Notes on a Minibinder Against a YbaK-Domain Protein

The target is a YbaK/aminoacyl-tRNA synthetase-associated domain-containing protein from Actinomycetes. The binder is a single chain of 63 residues. Everything here about structure and binding comes from computation; nothing has been measured in a laboratory.

Target sequence: MSEQTPETDGARRAREALEDSGIDHRILVSTERASSLAEAAAQRGIEPRDIVKSLVVRRGSGDYVFVLVPGDREISWPKLRTHLGVNRLSMPPAEKAREATGYERGTITPFGSTTAWPVVLDSTAAGRTISLGAGAHGTSVTLEADDLVRVLDAEVVDVTDPAQPGASAPPRRP

Starting design: MDYDEDFEEEFKKTFGLDDEEVEAFLSYYEQYLKENGYEDIDIDSLSPTMRRYFIFYQYGFYF

The starting design meets the target through three regions. Helix 1 places the binder's D6 and E10 against the target's R33, with a salt bridge from E10. The loop between helices 2 and 3 carries a run of alternating residues: E39, D40, D42 and D44 form salt bridges with the target's K96, R58, R88 and R81, while I41 and I43 cover M91, P93 and W77. Helix 3 and the tail after it add R52, which pairs with E74, Q58 and Y59 near P92, L55 and I108, and the aromatic residues F61, Y62 and F63. The target surface is therefore a mix of nonpolar patches and positive charge.

Each mutant below is built on the best design so far, called the parent. A mutant predicted to bind better than its parent becomes the next parent.

Mutant 1. The edits are Y to Q at position 38, E to R at position 39 and D to Y at position 44, all in the loop before helix 3. In the parent, Y38 grazes P93 and K96, E39 forms a salt bridge with K96, and D44 forms one with R81. Predicted affinity decreases, so the parent stays. Q38 still only grazes the same residues, R39 makes slight contact with P93, and Y44 hydrogen-bonds to R81 and rests on R88. A likely reason is charge: two acids facing basic target residues are gone, and one has become basic itself.

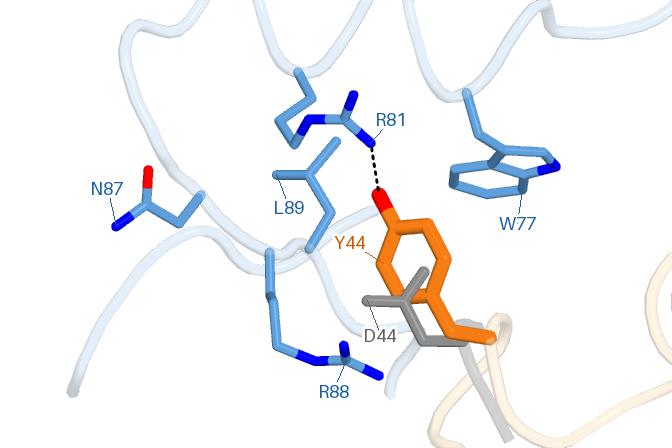
Close-up of D to Y at position 44, with the old side chain gray, the new one orange and target residues W77, R81, N87, R88 and L89 blue. Only one of the repeated predictions is pictured each time, with dashes for its possible hydrogen bonds; a bond that most other predictions lack is treated as absent in the text.

Mutant 2. The edits are K to E at position 13 in helix 1, Y to D at position 38, and Q to Y at position 58 in helix 3. K13 lightly touches S35, Y38 grazes P93 and K96, and Q58 hydrogen-bonds to the backbone of P92 while covering P93. The modelled interaction gets much weaker, and the parent is kept. E13 has no lasting contact, D38 makes a backbone hydrogen bond to K96, and Y58 lies against P92 and P93. The whole binder shifts, and L33 loses P93 while E39 loses its salt bridge with K96. Tyrosine is bulkier than glutamine, which may contribute to the shift.

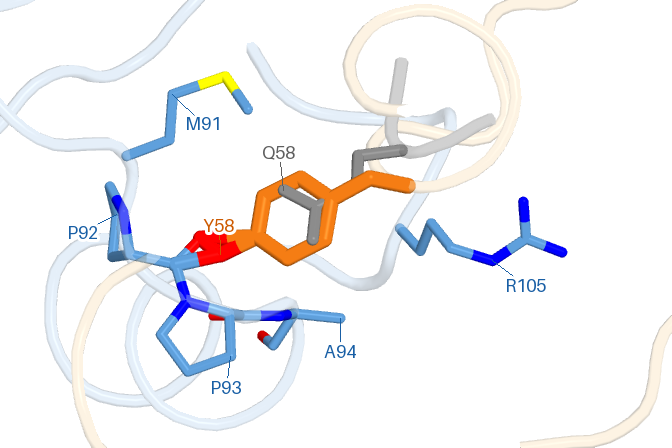
Close-up of Q to Y at position 58, with target residues M91, P92, P93, A94 and R105.

Mutant 3. The edits are L to Y at position 17, E to I at position 21 and I to V at position 43. L17 and E21 have no steady contact with the target, whereas I43 covers W77, S90 and M91. These edits are predicted to impair binding, and the parent remains. Y17 gains P170 and I21 grazes R173, but V43 keeps only W77. Elsewhere F61 lets go of L37. Valine is smaller than isoleucine, so it probably fills this nonpolar spot less well.

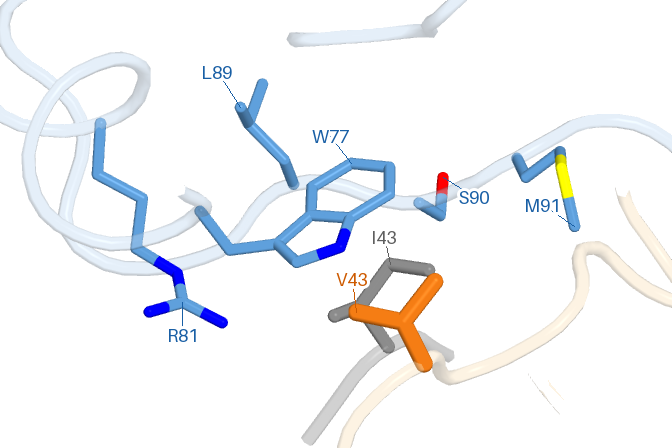
Close-up of I to V at position 43, with target residues W77, R81, L89, S90 and M91.

Mutant 4. The edits are I to S at position 41, R to G at position 52 and Y to E at position 57. I41 covers M91 and P93 and shares a backbone hydrogen bond with M91. R52, in helix 3, forms a salt bridge with E74 and touches Q164, and Y57 makes a backbone hydrogen bond to R105. Predicted affinity decreases sharply; the parent is unchanged. The model finds no placement it trusts, so new contacts cannot be read. Glycine has no side chain to pair with E74, and serine is small and polar where isoleucine was greasy, so both losses may matter.

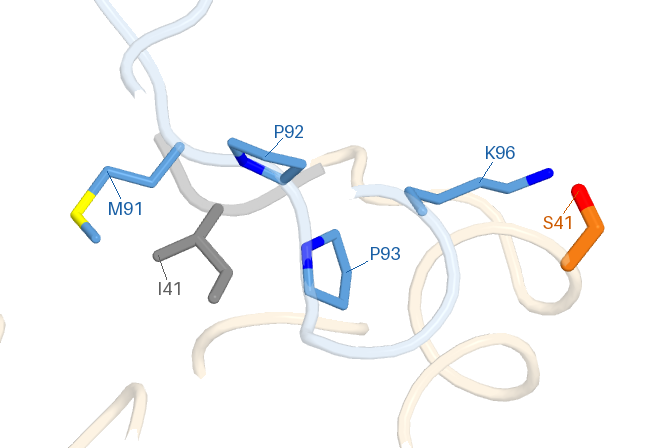
Close-up of I to S at position 41, laid onto the earlier design's pose, with target residues M91, P92, P93 and K96.

Mutant 5. The edits are E to Y at position 39, M to F at position 50 and F to S at position 61. E39 holds its salt bridge with K96, M50 does not reach the target, and F61 in the tail sits against L37. Binding is predicted to be impaired, and the parent carries on. Y39 skims R58, P92, P93 and K96, F50 still reaches nothing, and S61 hydrogen-bonds to R33. F7 gains R33, and Q58 gains the backbone of A94. The likely cost is the lost charge pair at K96 together with the lost nonpolar contact at L37.

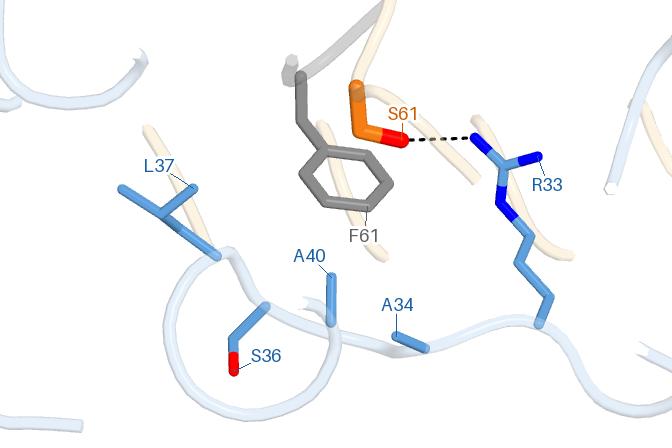
Close-up of F to S at position 61, with target residues R33, A34, S36, L37 and A40.

Mutant 6. The edits are E to D at position 39 and Y to F at position 59. E39 pairs with K96; Y59, in helix 3, covers L55 and I108 and hydrogen-bonds to the backbone of V56. The pair is predicted to improve binding, so this mutant becomes the new parent, with D39 and F59. D39 now only brushes P93 and K96, while F59 covers L55, V56 and I108 without the hydrogen bond. K13 gains S35, and I43 gains contact and a backbone hydrogen bond with L89. Phenylalanine lacks tyrosine's hydroxyl and may suit these nonpolar neighbors better, though the two edits are not separated.

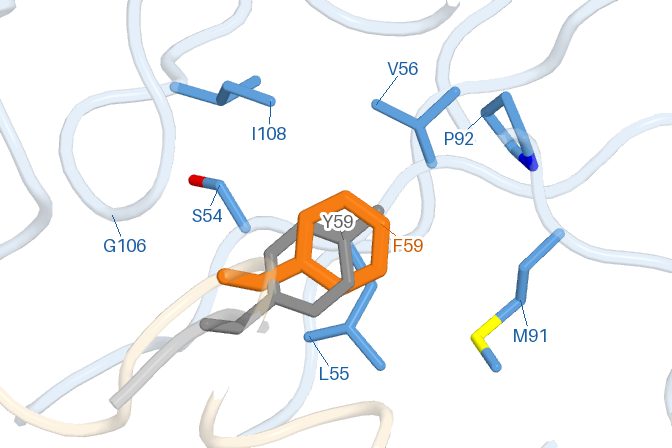
Close-up of Y to F at position 59, with target residues S54, L55, V56, M91, P92, G106 and I108.

Mutant 7. The edits are E to Y at position 10, Y to Q at position 57 and F to H at position 63. In this parent E10 grazes R33 and A34, Y57 rests on R105 and makes a backbone hydrogen bond to it, and F63, the last residue, lies against R44, G138, T139 and S140. The modelled interaction gets far weaker, leaving the parent in place. No reliable pose emerges to show what the new residues do. One possible factor is the loss of an aromatic ring beside R105.

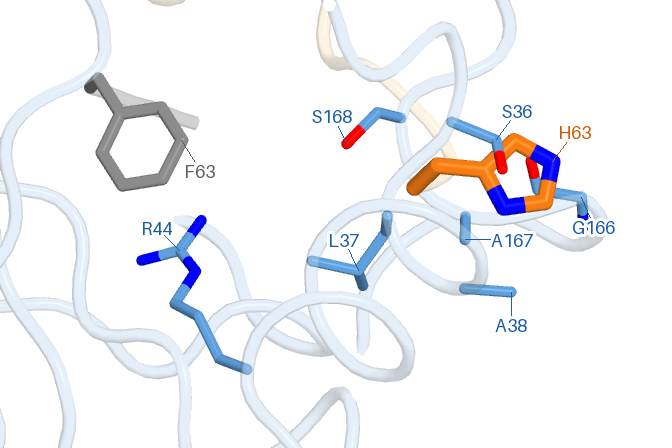
Close-up of F to H at position 63, laid onto the earlier design's pose, with target residues S36, L37, A38, R44, G166, A167 and S168.

Mutant 8. The edits are D to I at position 40 and Q to S at position 58. D40 forms a salt bridge with R58 and hydrogen-bonds to S90. Q58 hydrogen-bonds to the backbone of P92 and A94, covers P93, and shares a backbone hydrogen bond with G106. Predicted affinity falls a long way, and the parent holds. The model cannot place this mutant dependably. Isoleucine cannot keep the salt bridge with R58, but whether that explains the drop remains open.

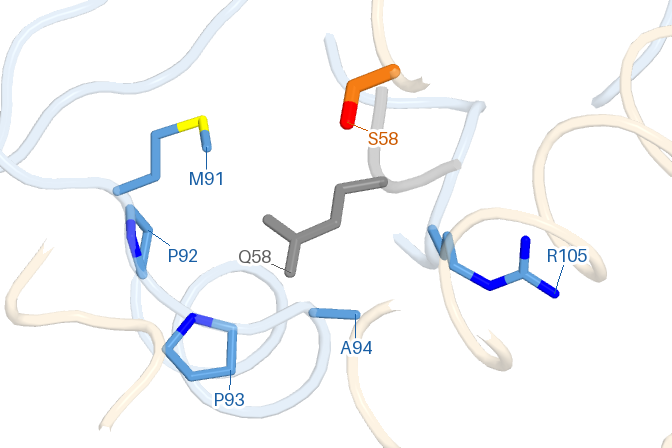
Close-up of Q to S at position 58, laid onto the earlier design's pose, with target residues M91, P92, P93, A94 and R105.

Mutant 9. The edits are F to L at position 7 in helix 1 and Y to N at position 62 in the tail. F7 covers G106 and H137; Y62 covers S36, L37 and A40 and makes a backbone hydrogen bond to R44. Together they are predicted to impair binding severely, so neither is carried forward. The pose moves, and L7 and N62 both lose steady contact with the target. K34 gains a salt bridge with E95 and D39 gains one with R58, but D6, K13 and L33 lose their earlier partners. The joint loss of two aromatic contacts is a plausible cause.

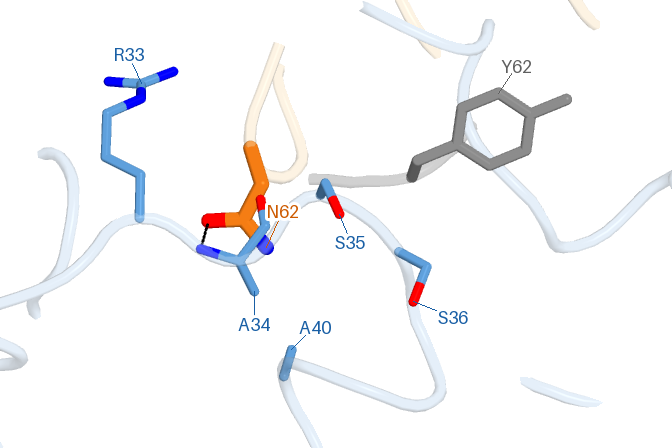
Close-up of Y to N at position 62, with the old binder laid onto the new pose and target residues R33, A34, S35, S36 and A40.

Mutant 10. The edits are I to V at position 43 and F to L at position 63. I43 covers W77, L89, S90 and M91, with a backbone hydrogen bond to L89, and F63 touches R44, G138, T139 and S140. The modelled interaction weakens greatly, and the parent stands. V43 keeps W77 and M91 only, L63 is left with a backbone hydrogen bond to R44, and the pose shifts. Both edits shrink a nonpolar side chain, which probably costs contact surface.

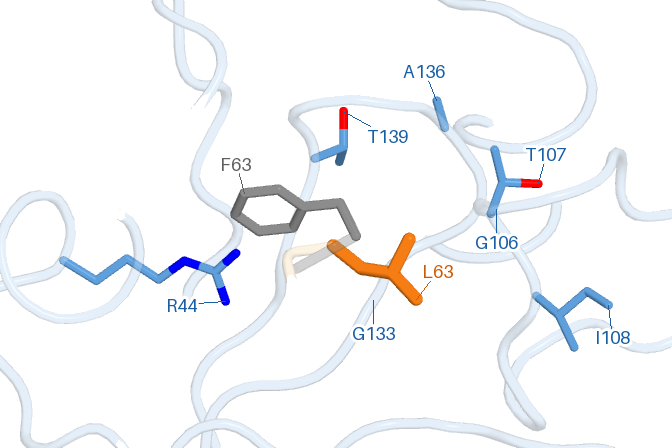
Close-up of F to L at position 63, with target residues R44, G106, T107, I108, G133, A136 and T139.

Mutant 11. The edits are I to L at position 43, F to Y at position 54 and F to Y at position 59. I43 holds the W77 and L89 to M91 region, F54 grazes M91, and F59 covers L55, V56 and I108. Predicted affinity decreases by a large margin, and the parent is retained. With no dependable pose, the contacts cannot explain why. Returning a hydroxyl to position 59, among nonpolar residues, may be part of it.

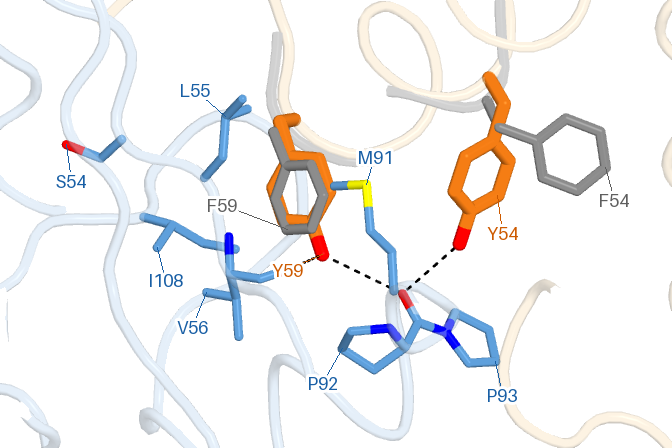
Close-up of F to Y at positions 59 and 54, with target residues S54, L55, V56, M91, P92, P93 and I108.

Mutant 12. The edits are E to N at position 21, F to L at position 54 and F to Y at position 59. E21 is clear of the target, F54 brushes M91, and F59 covers L55, V56 and I108. Binding is predicted to be badly impaired, and the parent does not change. Y59 keeps its neighbors, adds M91 and regains a hydrogen bond to the backbone of V56. D39 pairs with K96, yet D40 loses its hydrogen bond to S90 and I41 loses M91. These modest exchanges do not account for so large a drop.

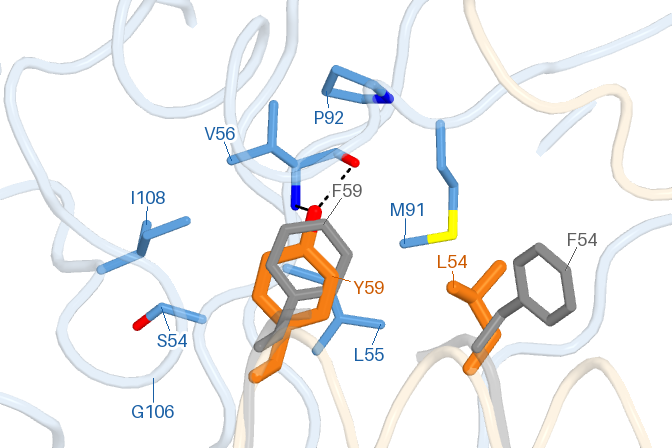
Close-up of F to Y at position 59 and F to L at position 54, with target residues S54, L55, V56, M91, P92, G106 and I108.

Mutant 13. The edits are T to S at position 14, D to E at position 40 and I to Y at position 41. T14 has no steady contact, D40 pairs with R58 and hydrogen-bonds to S90, and I41 covers M91 and P93. The modelled interaction becomes much weaker; the parent is kept. E40 forms salt bridges with both R58 and R88, and Y41 adds P92 while keeping its backbone hydrogen bond with M91. K13, F61 and Y62 each lose a contact farther away. Locally the interface looks richer, so the contacts do not explain the result.

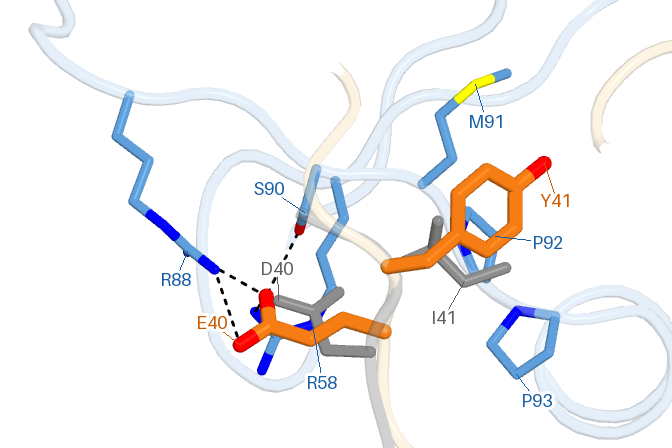
Close-up of D to E at position 40 and I to Y at position 41, with target residues R58, R88, S90, M91, P92 and P93.

Mutant 14. The edits are E to F at position 9 and D to P at position 44. E9 grazes R33 from helix 1, and D44 forms a salt bridge with R81. Predicted affinity drops heavily, and the parent survives. The model offers no trustworthy pose. Both edits remove a negative charge near a target arginine, a likely contributor.

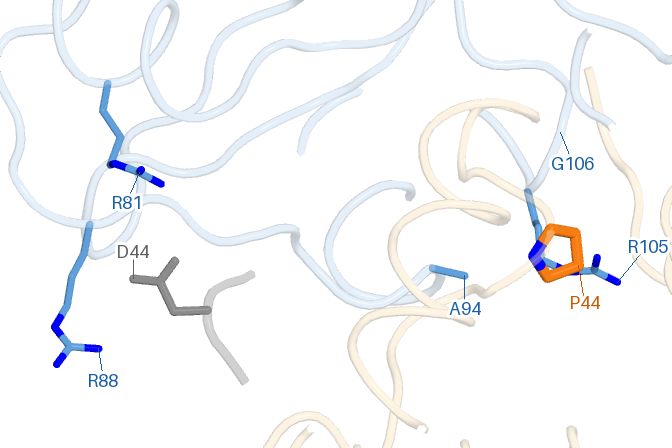
Close-up of D to P at position 44, laid onto the earlier design's pose, with target residues R81, R88, A94, R105 and G106.

Mutant 15. The edits are I to E at position 41, I to M at position 43 and Q to L at position 58. I41 covers M91 and P93, I43 covers W77 and L89 to M91, and Q58 hydrogen-bonds to the backbone of P92 and A94. The combination is predicted to impair binding strongly, so the parent is unchanged. Again the binder cannot be placed with confidence. Glutamate puts a charge where a nonpolar residue met M91 and P93, and leucine cannot make glutamine's side-chain hydrogen bonds; either could hurt.

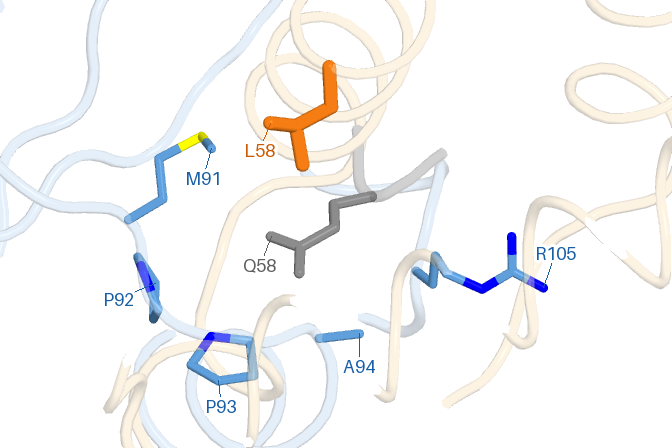
Close-up of Q to L at position 58, laid onto the earlier design's pose, with target residues M91, P92, P93, A94 and R105.

Mutant 16. The edits are Y to E at position 38, Q to Y at position 58 and F to Y at position 59. Y38 grazes P93 and K96, Q58 hydrogen-bonds to the backbone of P92 and A94, and F59 covers L55, V56 and I108. The modelled interaction gets far weaker, and the parent goes on. E38 touches what Y38 did, and Y58 lies on P92 and P93. Y59 hydrogen-bonds to the backbone of V56 and P92 but no longer covers L55. The pose shifts, and L33 loses P93, as it did with the earlier tyrosine at 58. The bulk of that residue may again be involved.

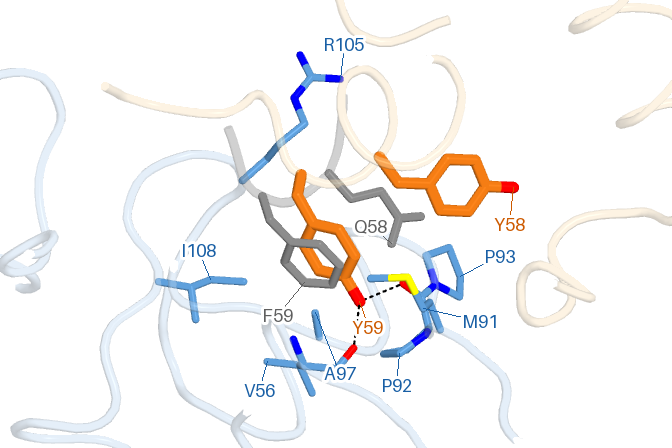
Close-up of F to Y at position 59 and Q to Y at position 58, with target residues V56, M91, P92, P93, A97, R105 and I108.

Mutant 17. The edits are D to I at position 40, Q to S at position 58 and Y to N at position 62. D40 pairs with R58, Q58 hydrogen-bonds to the backbone of P92 and A94, and Y62 covers S36, L37 and A40. Predicted affinity increases, and this mutant, with I40, S58 and N62, becomes the parent. The pose shifts: I40 rests on R58, S58 keeps P93 and the backbone of P92, and N62 only grazes G106, T107 and G133. D39 gains a salt bridge with K96, which may offset the one lost at R58. The first two edits fared very badly without the third, so N62 makes the difference in this setting, although it failed alongside L7.

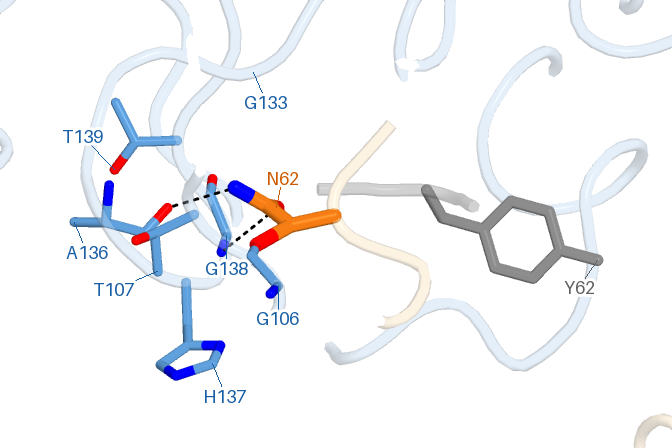
Close-up of Y to N at position 62, with target residues G106, T107, G133, A136, H137, G138 and T139.

Mutant 18. The edits are Y to Q at position 3, E to D at position 10 and I to M at position 41. Y3 covers R33 and H137, E10 forms a salt bridge with R33, and I41 covers M91 and P93 with its backbone hydrogen bond to M91. Binding is predicted to be greatly impaired, and the parent stays. No firm pose is available. Glutamine lacks the aromatic ring that tyrosine sets against R33 and H137, which may matter, but the three edits cannot be told apart.

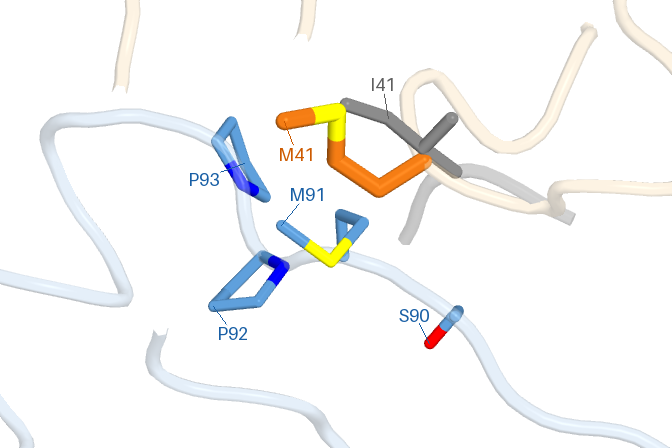
Close-up of I to M at position 41, with target residues S90, M91, P92 and P93.

The best design overall is mutant 17. It differs from the start by D39, I40, S58, F59 and N62, and its predicted affinity is far higher than the starting design's.

Final design: MDYDEDFEEEFKKTFGLDDEEVEAFLSYYEQYLKENGYDIIDIDSLSPTMRRYFIFYSFGFNF

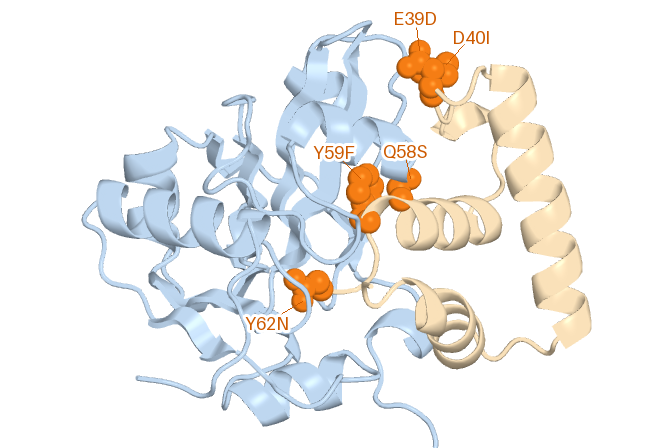
The whole final complex, with the target pale blue, the binder pale orange and the side chains that differ from the start shown as orange spheres.

What does this target want from a binder? The predictions favor isoleucine at 41 and 43, against M91, P93 and W77. Serine, tyrosine, glutamate and methionine at 41, and valine, leucine and methionine at 43, all appear in weaker mutants, though always beside other edits. They favor acids facing the basic residues: D44 toward R81, D39 toward K96 and E10 toward R33. Position 40 is less settled, since glutamate keeps the charge in a failed mutant while isoleucine appears in both a failure and the best design.

On helix 3, phenylalanine at 59 suits the nonpolar surface of L55, V56 and I108, and every return to tyrosine accompanies a large predicted loss. Position 58 seems to want a small polar residue that reaches the backbone of P92; tyrosine and leucine fare badly there, and serine succeeds only with N62 present. Keeping R52 opposite E74 and an aromatic residue at 57 near R105 also looks prudent. In the tail, F63 covers S36, L37, A40 and I51 in the final model, and neither histidine nor leucine replaces it well.

The things to avoid are basic or uncharged residues in place of the acids at 39 and 44, polar or charged residues at 41, and bulk at 58. Most of these lessons come from edits made together, so they are best held as leanings until single edits test them.